# Mutating an antibody against a Rieske domain-containing protein

The target is a Rieske domain-containing protein: MFYVCKLDDLEIGDSIKLEQYKPPIAVIRGESGQVYAIDDTCTHAEASFCDGFVEGDTVECPLHMSVFCLKTGAPDNPPAIKAVATHIVNIKDGDVFIEVQR

The starting antibody Fv, numbered sequentially along its heavy (H:) and light (L:) chains: VH: EVQLVQSGAEVKKPGASVKVSCKASGYTFRFHVIHWVRQAPGQGLEWIGGILTRRTPFKYRRKFQGRVTMTADTSTSTVYMELSSLRSEDTAVYYCTRFEISDDGELETYWGQGTLVTVSS VL: DVQVTQSPSSLSASVGDRVTITCRSSQSIDGGDYGTVFSWYLHKPGKAPQLLIYGVSYRASGVPDRFSGSGSGTDFTLTISSLQPEDFATYYCLQYLYDPPTFGQGTKVEIK

The two are predicted to dock like this:
Amino acid sequence: MFYVCKLDDLEIGDSIKLEQYKPPIAVIRGESGQVYAIDDTCTHAEASFCDGFVEGDTVECPLHMSVFCLKTGAPDNPPAIKAVATHIVNIKDGDVFIEVQR
Amino acid sequence: EVQLVQSGAEVKKPGASVKVSCKASGYTFRFHVIHWVRQAPGQGLEWIGGILTRRTPFKYRRKFQGRVTMTADTSTSTVYMELSSLRSEDTAVYYCTRFEISDDGELETYWGQGTLVTVSS
Amino acid sequence: DVQVTQSPSSLSASVGDRVTITCRSSQSIDGGDYGTVFSWYLHKPGKAPQLLIYGVSYRASGVPDRFSGSGSGTDFTLTISSLQPEDFATYYCLQYLYDPPTFGQGTKVEIK
């Protein structure tokens, strides 16, 4: 498990980019308040989801209007057609941790 | 089931504007992209632009930049396309459409019934 | 913009004929690891377009086996192995790997 941040420091719609991983991992708080971890690079183009737009529990790629489900990493619409990898998020005593699934 | 229902036919004079509506049902409206495509008489299909239904970032084909505006009203699950400074060559059937990647990874498409816009010179 | 040139612009055919329609893009449409977003549509007057083929070669749900797609790079083909009465329509290809999405100009398949 890798420590990310305190939950209270990650506001709804905010993200943290973990650049120590290749590819980087985006840790994103959806509008539900749930925290998700996905590979940060959009599968259509080399764009960072941390620069994207969070709506509900989805994120839009900043370069194209492909919307991705934060829970599954799956795109809803083209031009992206392949999912990004997702990672396990654990919240313990108000601290956010991830377990990388690679 | 996903349905897209468009507003009725319009007759306009050159220089006027037209606003076509597309009401969506059968899915969660606010998180999806709606595209607009038109077909002029004797011509092929032409992509106009697309909108993410919750917010205003639009992408338009360069040909339409400055003349097209797309908006969404999430309270009514409706997308609008407005085309201004109409010309006779804007006479066409206008379609709204949604391209969807299903849970299986398959592409599915949903189309409105089309709206005839006639620009008489 | 990626231009997509479709040929022929029209053709006349009989029921049972093999029909081949081609699209050529102005630049390579190769999604690499991301896949190729290239599709074919059928359009009849008074009706909305109908998806036939997506991802170059995959049949959409409910599309008969007589329809097949192939191609790579700049050259893509739709084949109808044995034309049926309901297949007389206009056919369009669409690339959506690069913004903006662009259609071919269409191929009208008419009854001979």

All structures and binding effects here are computed predictions, not laboratory measurements.

## Design 1: H:leucine 52 to arginine, H:phenylalanine 99 to glutamate, L:glycine 35 to methionine

Problem: What do new charges in CDR-H2 and CDR-H3 do alongside a bulkier CDR-L1?

Solution: Computed binding goes down, so the starting design remains the current lead. Originally, H:Leu52 rests against target Glu60, H:Phe99 covers target Pro78, and L:Gly35 grazes target Ile81 and Lys82. The new contacts are uncertain, but glutamate probably suits a nonpolar proline ring poorly.

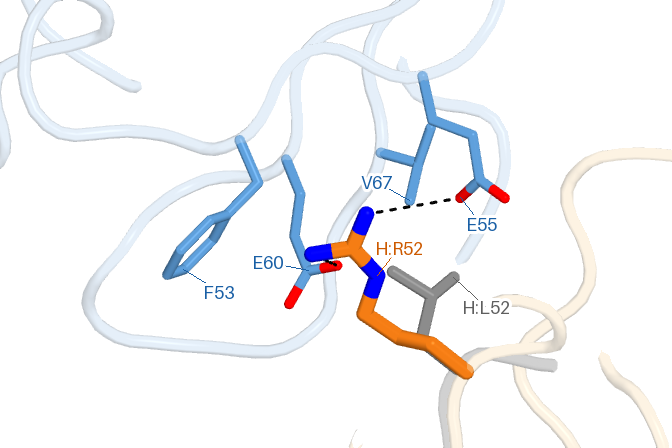
H:leucine 52 to arginine near target Glu60, with the old side chain gray, the new one orange and target residues blue. Each close-up shows one of several predicted models, with close polar atoms joined by dashes; a bond that most other predictions lack is treated as absent in the text.

## Design 2: H:leucine 52 to tryptophan, H:lysine 59 to tyrosine, L:tyrosine 96 to valine

Problem: What if CDR-H2 gains aromatic rings while CDR-L3 gives one up?

Solution: The mutations are predicted to be strongly deleterious. In the current lead, H:Lys59 hydrogen-bonds to the target's Leu63 backbone, and L:Tyr96 lies against target Pro78 and Pro79. No reliable arrangement emerges; lost proline packing or crowding at H:52 could be responsible.

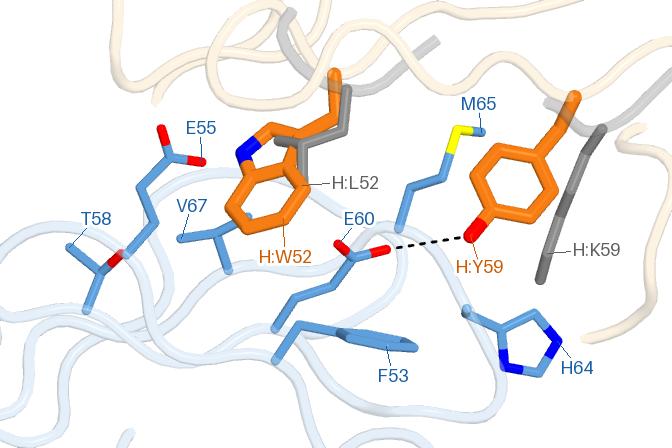
H:leucine 52 to tryptophan and H:lysine 59 to tyrosine near target Glu60 and Met65.

## Design 3: H:isoleucine 51 to aspartate, L:tyrosine 34 to methionine, L:valine 37 to leucine

Problem: How does an acid in CDR-H2 combine with a reshaped CDR-L1?

Solution: Computed binding goes down sharply. The original residues respectively brush target Met65, lean on Thr43 and pack against Ile81. Their replacements cannot be placed confidently, though a charge at nonpolar H:51 might unsettle its loop.

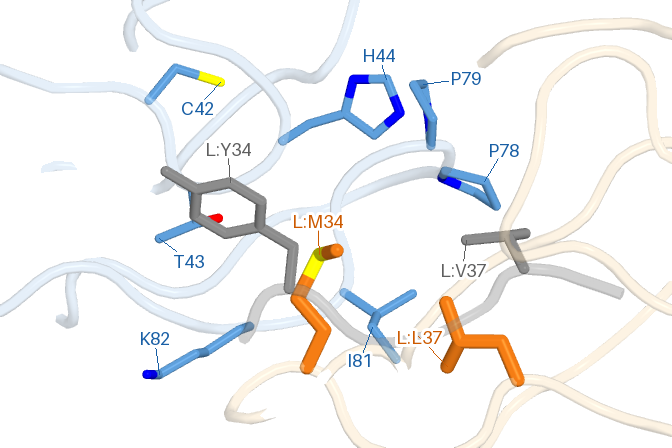
L:tyrosine 34 to methionine and L:valine 37 to leucine near target Thr43 and Ile81.

## Design 4: H:arginine 98 to lysine, H:isoleucine 101 to glutamine

Problem: What happens when CDR-H3 keeps its charge but becomes more polar?

Solution: The predicted effect is strongly deleterious. H:Arg98 normally forms a salt bridge with target Asp76, while H:Ile101 bonds backbone to backbone with Asp76 and nestles against Asp76, Asn77 and Pro78. The new geometry is unclear, but either mutation could disturb this fit.

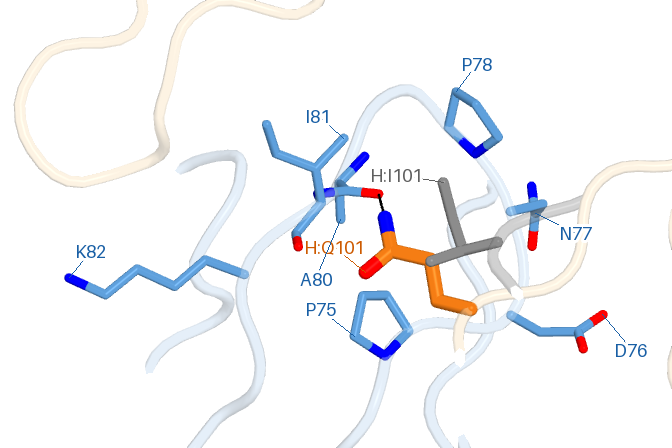
H:isoleucine 101 to glutamine near target Asp76 and Pro78.

## Design 5: H:arginine 55 to phenylalanine, H:leucine 107 to tyrosine, L:aspartate 33 to serine

Problem: What follows from removing charges in CDR-H2 and CDR-L1 while adding a CDR-H3 ring?

Solution: Computed binding goes down, with no dependable pose. Phenylalanine cannot reproduce the salt bridge from H:Arg55 to target Glu60. However, H:Leu107 originally touches target Pro78 and the L:Asp33 backbone bonds to target Lys82, so the cause stays open.

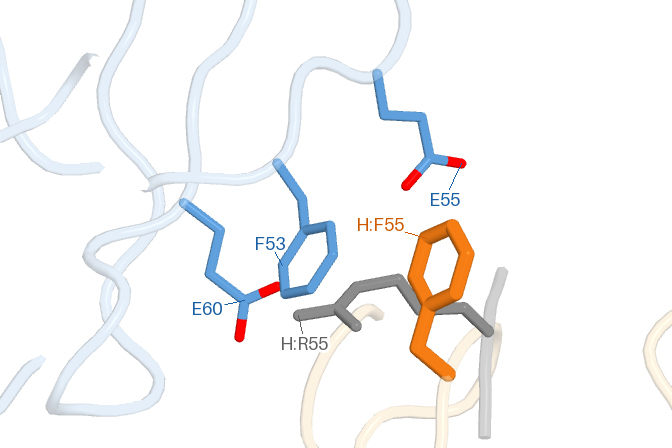
H:arginine 55 to phenylalanine near target Phe53 and Glu60.

## Design 6: H:phenylalanine 31 to asparagine, L:tyrosine 34 to glycine, L:tyrosine 96 to valine

Problem: What if CDR-H1, CDR-L1 and CDR-L3 each trade a ring for something smaller?

Solution: This is predicted to be deleterious. On the target, H:Phe31 covers Glu55 and Gly56, L:Tyr34 meets Thr43, and L:Tyr96 meets Pro78 and Pro79. Smaller residues may leave gaps, although their placement is uncertain.

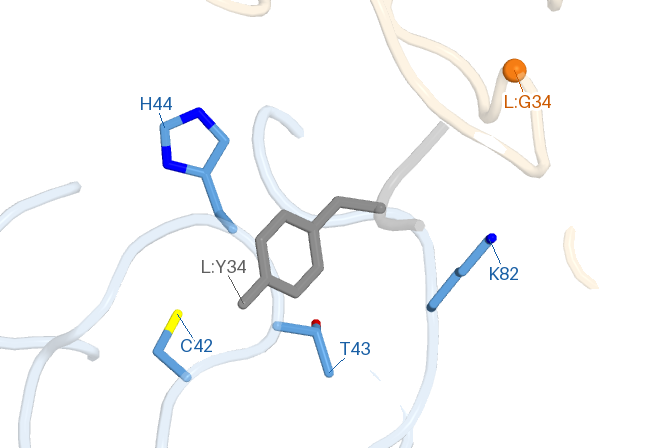
L:tyrosine 34 to glycine, overlaid on the current lead's pose near target Thr43.

## Design 7: H:arginine 54 to tyrosine, H:isoleucine 101 to histidine

Problem: How do polar rings fare in CDR-H2 and CDR-H3?

Solution: Computed binding goes down steeply. Beforehand, H:Arg54 lies against target Glu55. The mutant's contacts are unresolved, but flat, polar histidine may fit the target's Asp76 loop less well than isoleucine.

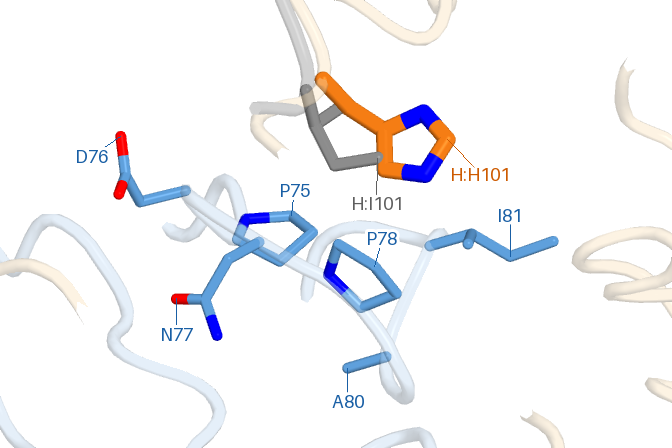
H:isoleucine 101 to histidine, overlaid on the current lead's pose near target Asp76.

## Design 8: H:isoleucine 101 to tryptophan, L:valine 37 to leucine, L:aspartate 99 to isoleucine

Problem: What does extra hydrophobic bulk do across CDR-H3, CDR-L1 and CDR-L3?

Solution: It is predicted to be deleterious, and no trustworthy pose results. Isoleucine lacks the group with which L:Asp99 hydrogen-bonds to target His64, while the other replacements might crowd target Pro78 and Ile81.

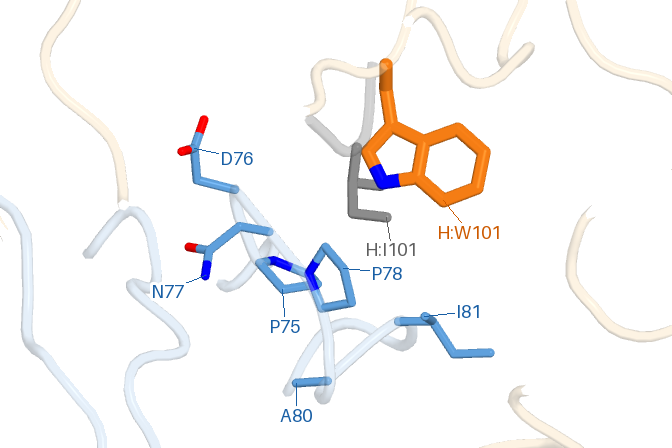
H:isoleucine 101 to tryptophan, overlaid on the current lead's pose near target Pro78.

## Design 9: H:arginine 30 to histidine, H:isoleucine 101 to serine, L:aspartate 99 to asparagine

Problem: What if CDR-H3 takes a serine while CDR-H1 and CDR-L3 shed charge?

Solution: Computed binding goes far down. H:Arg30 only skims target Glu31 and Glu55, and asparagine can still form hydrogen bonds. Lost H:Ile101 packing is therefore a plausible cause, though no firm structure confirms it.

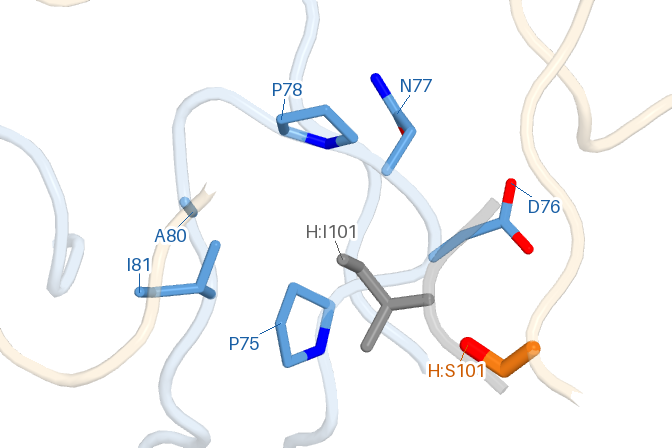
H:isoleucine 101 to serine, overlaid on the current lead's pose near target Asn77 and Pro78.

## Design 10: H:arginine 55 to valine, H:lysine 59 to glycine, H:isoleucine 101 to valine

Problem: How do shorter side chains in CDR-H2 and CDR-H3 compare?

Solution: The prediction is deleterious. The originals reach target Glu60, Leu63 and the Asp76 loop, respectively. Shorter replacements may fall out of reach, but their contacts cannot be established.

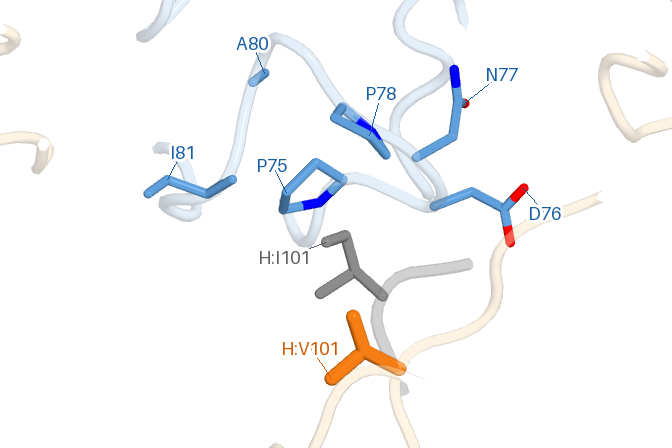
H:isoleucine 101 to valine, overlaid on the current lead's pose near target Asp76.

## Design 11: H:leucine 52 to tyrosine, H:lysine 59 to phenylalanine, L:valine 37 to leucine

Problem: What comes of pairing CDR-H2 aromatics with a longer CDR-L1 side chain?

Solution: Computed binding goes down greatly, leaving the pose uncertain. Residues facing target Glu60, Leu63 and Ile81 all grow. As in design 2, crowding is possible, but no mutation is tested alone.

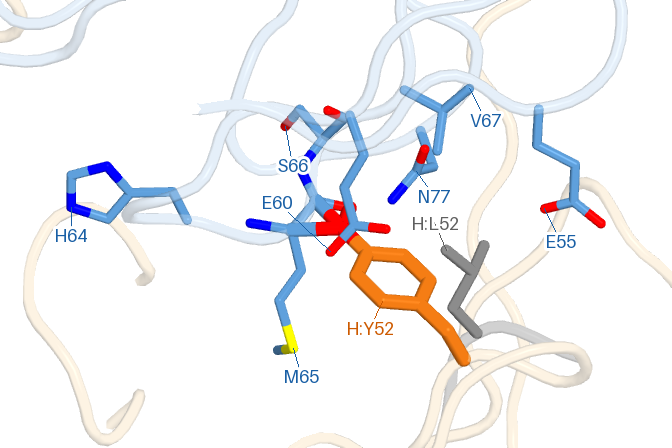
H:leucine 52 to tyrosine near target Glu60 and Met65.

## Design 12: H:isoleucine 101 to serine, L:tyrosine 96 to methionine

Problem: What happens when CDR-H3 and CDR-L3 change together?

Solution: The pair is predicted to be highly deleterious. Both original residues press on target Pro78. Without a reliable pose, we can only infer that small serine and flexible methionine enclose it less well.

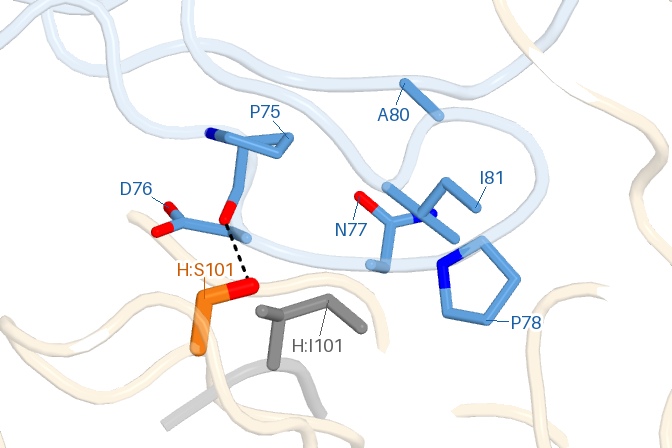
H:isoleucine 101 to serine near target Asp76 and Pro78.

## Design 13: H:lysine 59 to leucine, L:aspartate 99 to valine

Problem: What if charged residues in CDR-H2 and CDR-L3 turn nonpolar?

Solution: The predicted effect is neutral, and the current lead stays. Hydrogen bonds to target Leu63 and His64 disappear; H:Leu59 finds no steady partner, while L:Val99 settles against target Pro79. Those bonds seem dispensable, unless the new packing compensates.

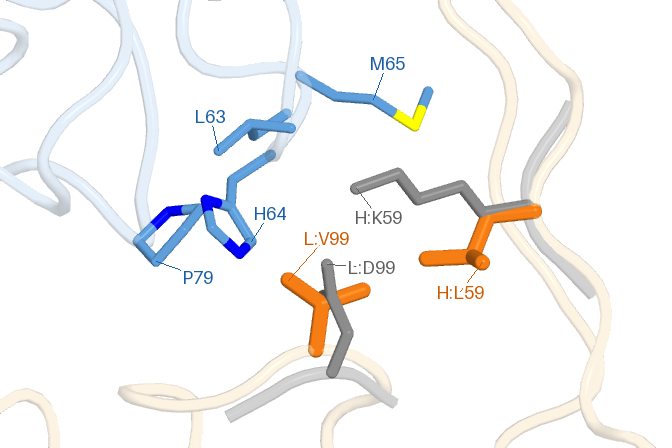
H:lysine 59 to leucine and L:aspartate 99 to valine near target Leu63, His64 and Pro79.

## Design 14: H:arginine 30 to threonine, L:tyrosine 34 to glycine, L:tyrosine 96 to valine

Problem: How do design 6's light-chain mutations fare with a different CDR-H1 change?

Solution: Computed binding goes down again, with no clear pose. Since H:Arg30 is peripheral, the repeated result suggests that tyrosine packing on target Thr43, on Pro78 and Pro79, or at both sites matters.

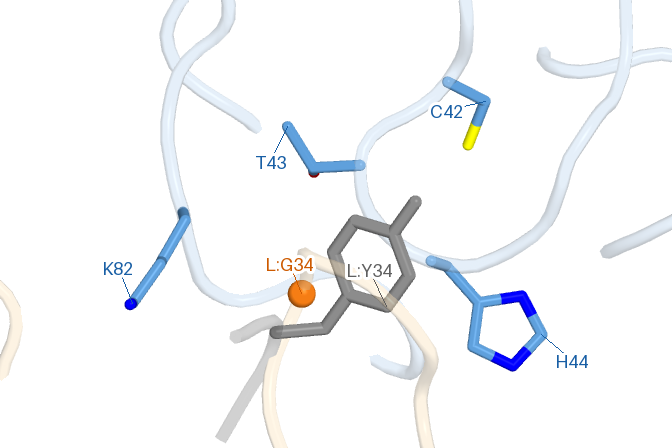
L:tyrosine 34 to glycine near target Thr43 and His44.

## Design 15: H:phenylalanine 31 to tyrosine, H:histidine 32 to arginine

Problem: What do a hydroxyl and a positive charge do in CDR-H1?

Solution: Computed binding is about unchanged, so neither is kept. H:Tyr31 retains target Glu55 and Gly56 and reaches Thr58. H:Arg32 turns a hydrogen bond with target Asp76 into a salt bridge, and L:Asp99 gains a bond to the target's Met65 backbone. Extra contacts need not improve a prediction.

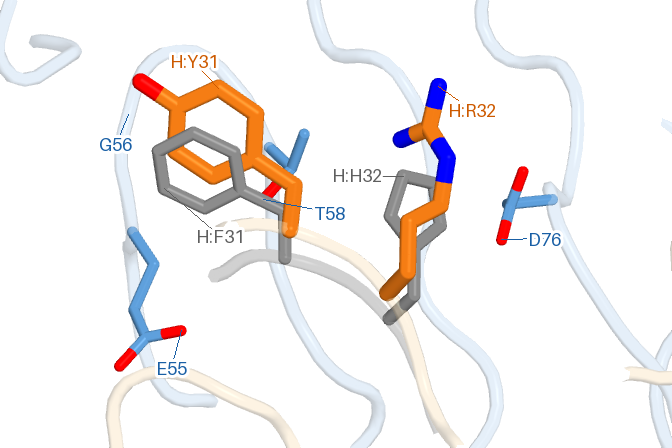
H:phenylalanine 31 to tyrosine and H:histidine 32 to arginine near target Glu55, Thr58 and Asp76.

## Design 16: H:phenylalanine 31 to asparagine, H:proline 57 to arginine, H:glutamate 100 to methionine

Problem: What if mutations across the heavy-chain CDRs make the net charge more positive?

Solution: Computed binding goes up, and this design becomes the current lead. H:Asn31 keeps target Glu55, leaves Gly56 and hydrogen-bonds to Glu60. Where proline merely brushes target Met65, H:Arg57 forms a salt bridge with Glu60 and bonds to the Cys61 and Pro62 backbones. H:Met100, like the glutamate it replaces, hardly meets target Asp76, but may relieve charge repulsion. Any of these could contribute.

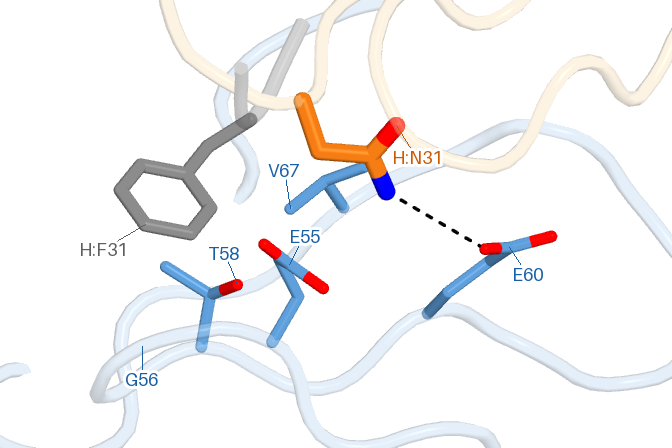
H:phenylalanine 31 to asparagine near target Glu55 and Glu60.

## Design 17: H:arginine 55 to serine, H:phenylalanine 99 to tryptophan

Problem: How does a smaller CDR-H2 residue combine with a larger CDR-H3 ring?

Solution: The pair is predicted to be strongly beneficial and joins the current lead. H:Ser55 gives up arginine's packing on target Phe53 and salt bridge to Glu60. H:Arg54 also loses its salt bridge to target Glu55, and H:Arg57 its bond to Cys61. H:Trp99 sits on target Pro78 as phenylalanine does. These contacts do not explain the gain; perhaps the broader ring covers proline better while H:Arg57 makes H:Arg55 redundant.

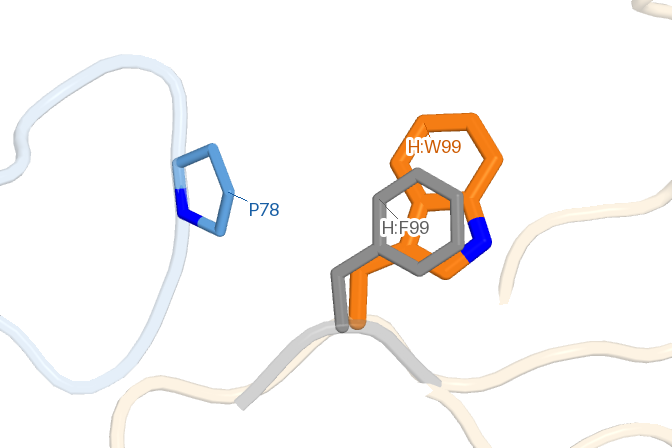
H:phenylalanine 99 to tryptophan against target Pro78.

## What the predictions favor

Design 17 is the best overall, with computed binding far above the start: VH: EVQLVQSGAEVKKPGASVKVSCKASGYTFRNHVIHWVRQAPGQGLEWIGGILTRSTRFKYRRKFQGRVTMTADTSTSTVYMELSSLRSEDTAVYYCTRWMISDDGELETYWGQGTLVTVSS VL: DVQVTQSPSSLSASVGDRVTITCRSSQSIDGGDYGTVFSWYLHKPGKAPQLLIYGVSYRASGVPDRFSGSGSGTDFTLTISSLQPEDFATYYCLQYLYDPPTFGQGTKVEIK

It carries H:Asn31, H:Ser55, H:Arg57, H:Trp99 and H:Met100, and its interface is confidently modelled.

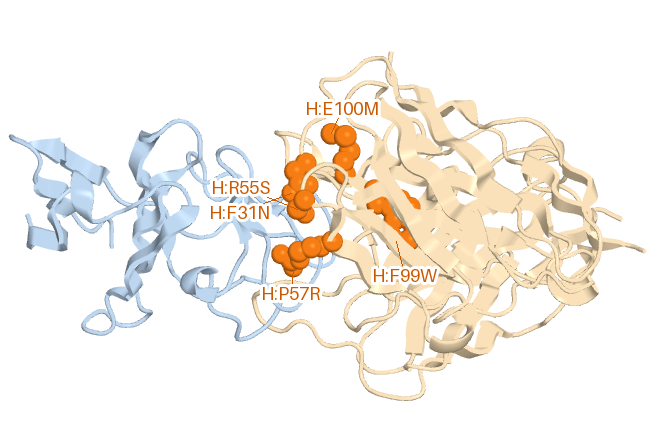
The final complex, with the target pale blue, the binder pale orange and mutated side chains as orange spheres.

The predictions favor surrounding target Pro78 with aromatic H:Trp99 and L:Tyr96 and aliphatic H:Ile101 and H:Leu107. They also favor arginines facing the target's acids: H:Arg98 at Asp76, and H:Arg57 at Glu60, where it also lies against Phe53. Nonpolar H:Val33 and H:Leu52 cover target Met65, while L:Tyr34 and L:Val37 meet target Thr43 and Ile81.

They disfavor combinations that replace H:Ile101 or the tyrosines at L:34 and L:96, enlarge H:Leu52 or L:Val37, or put an acid at H:99. Because every design changes several residues, these preferences remain inferences about each position.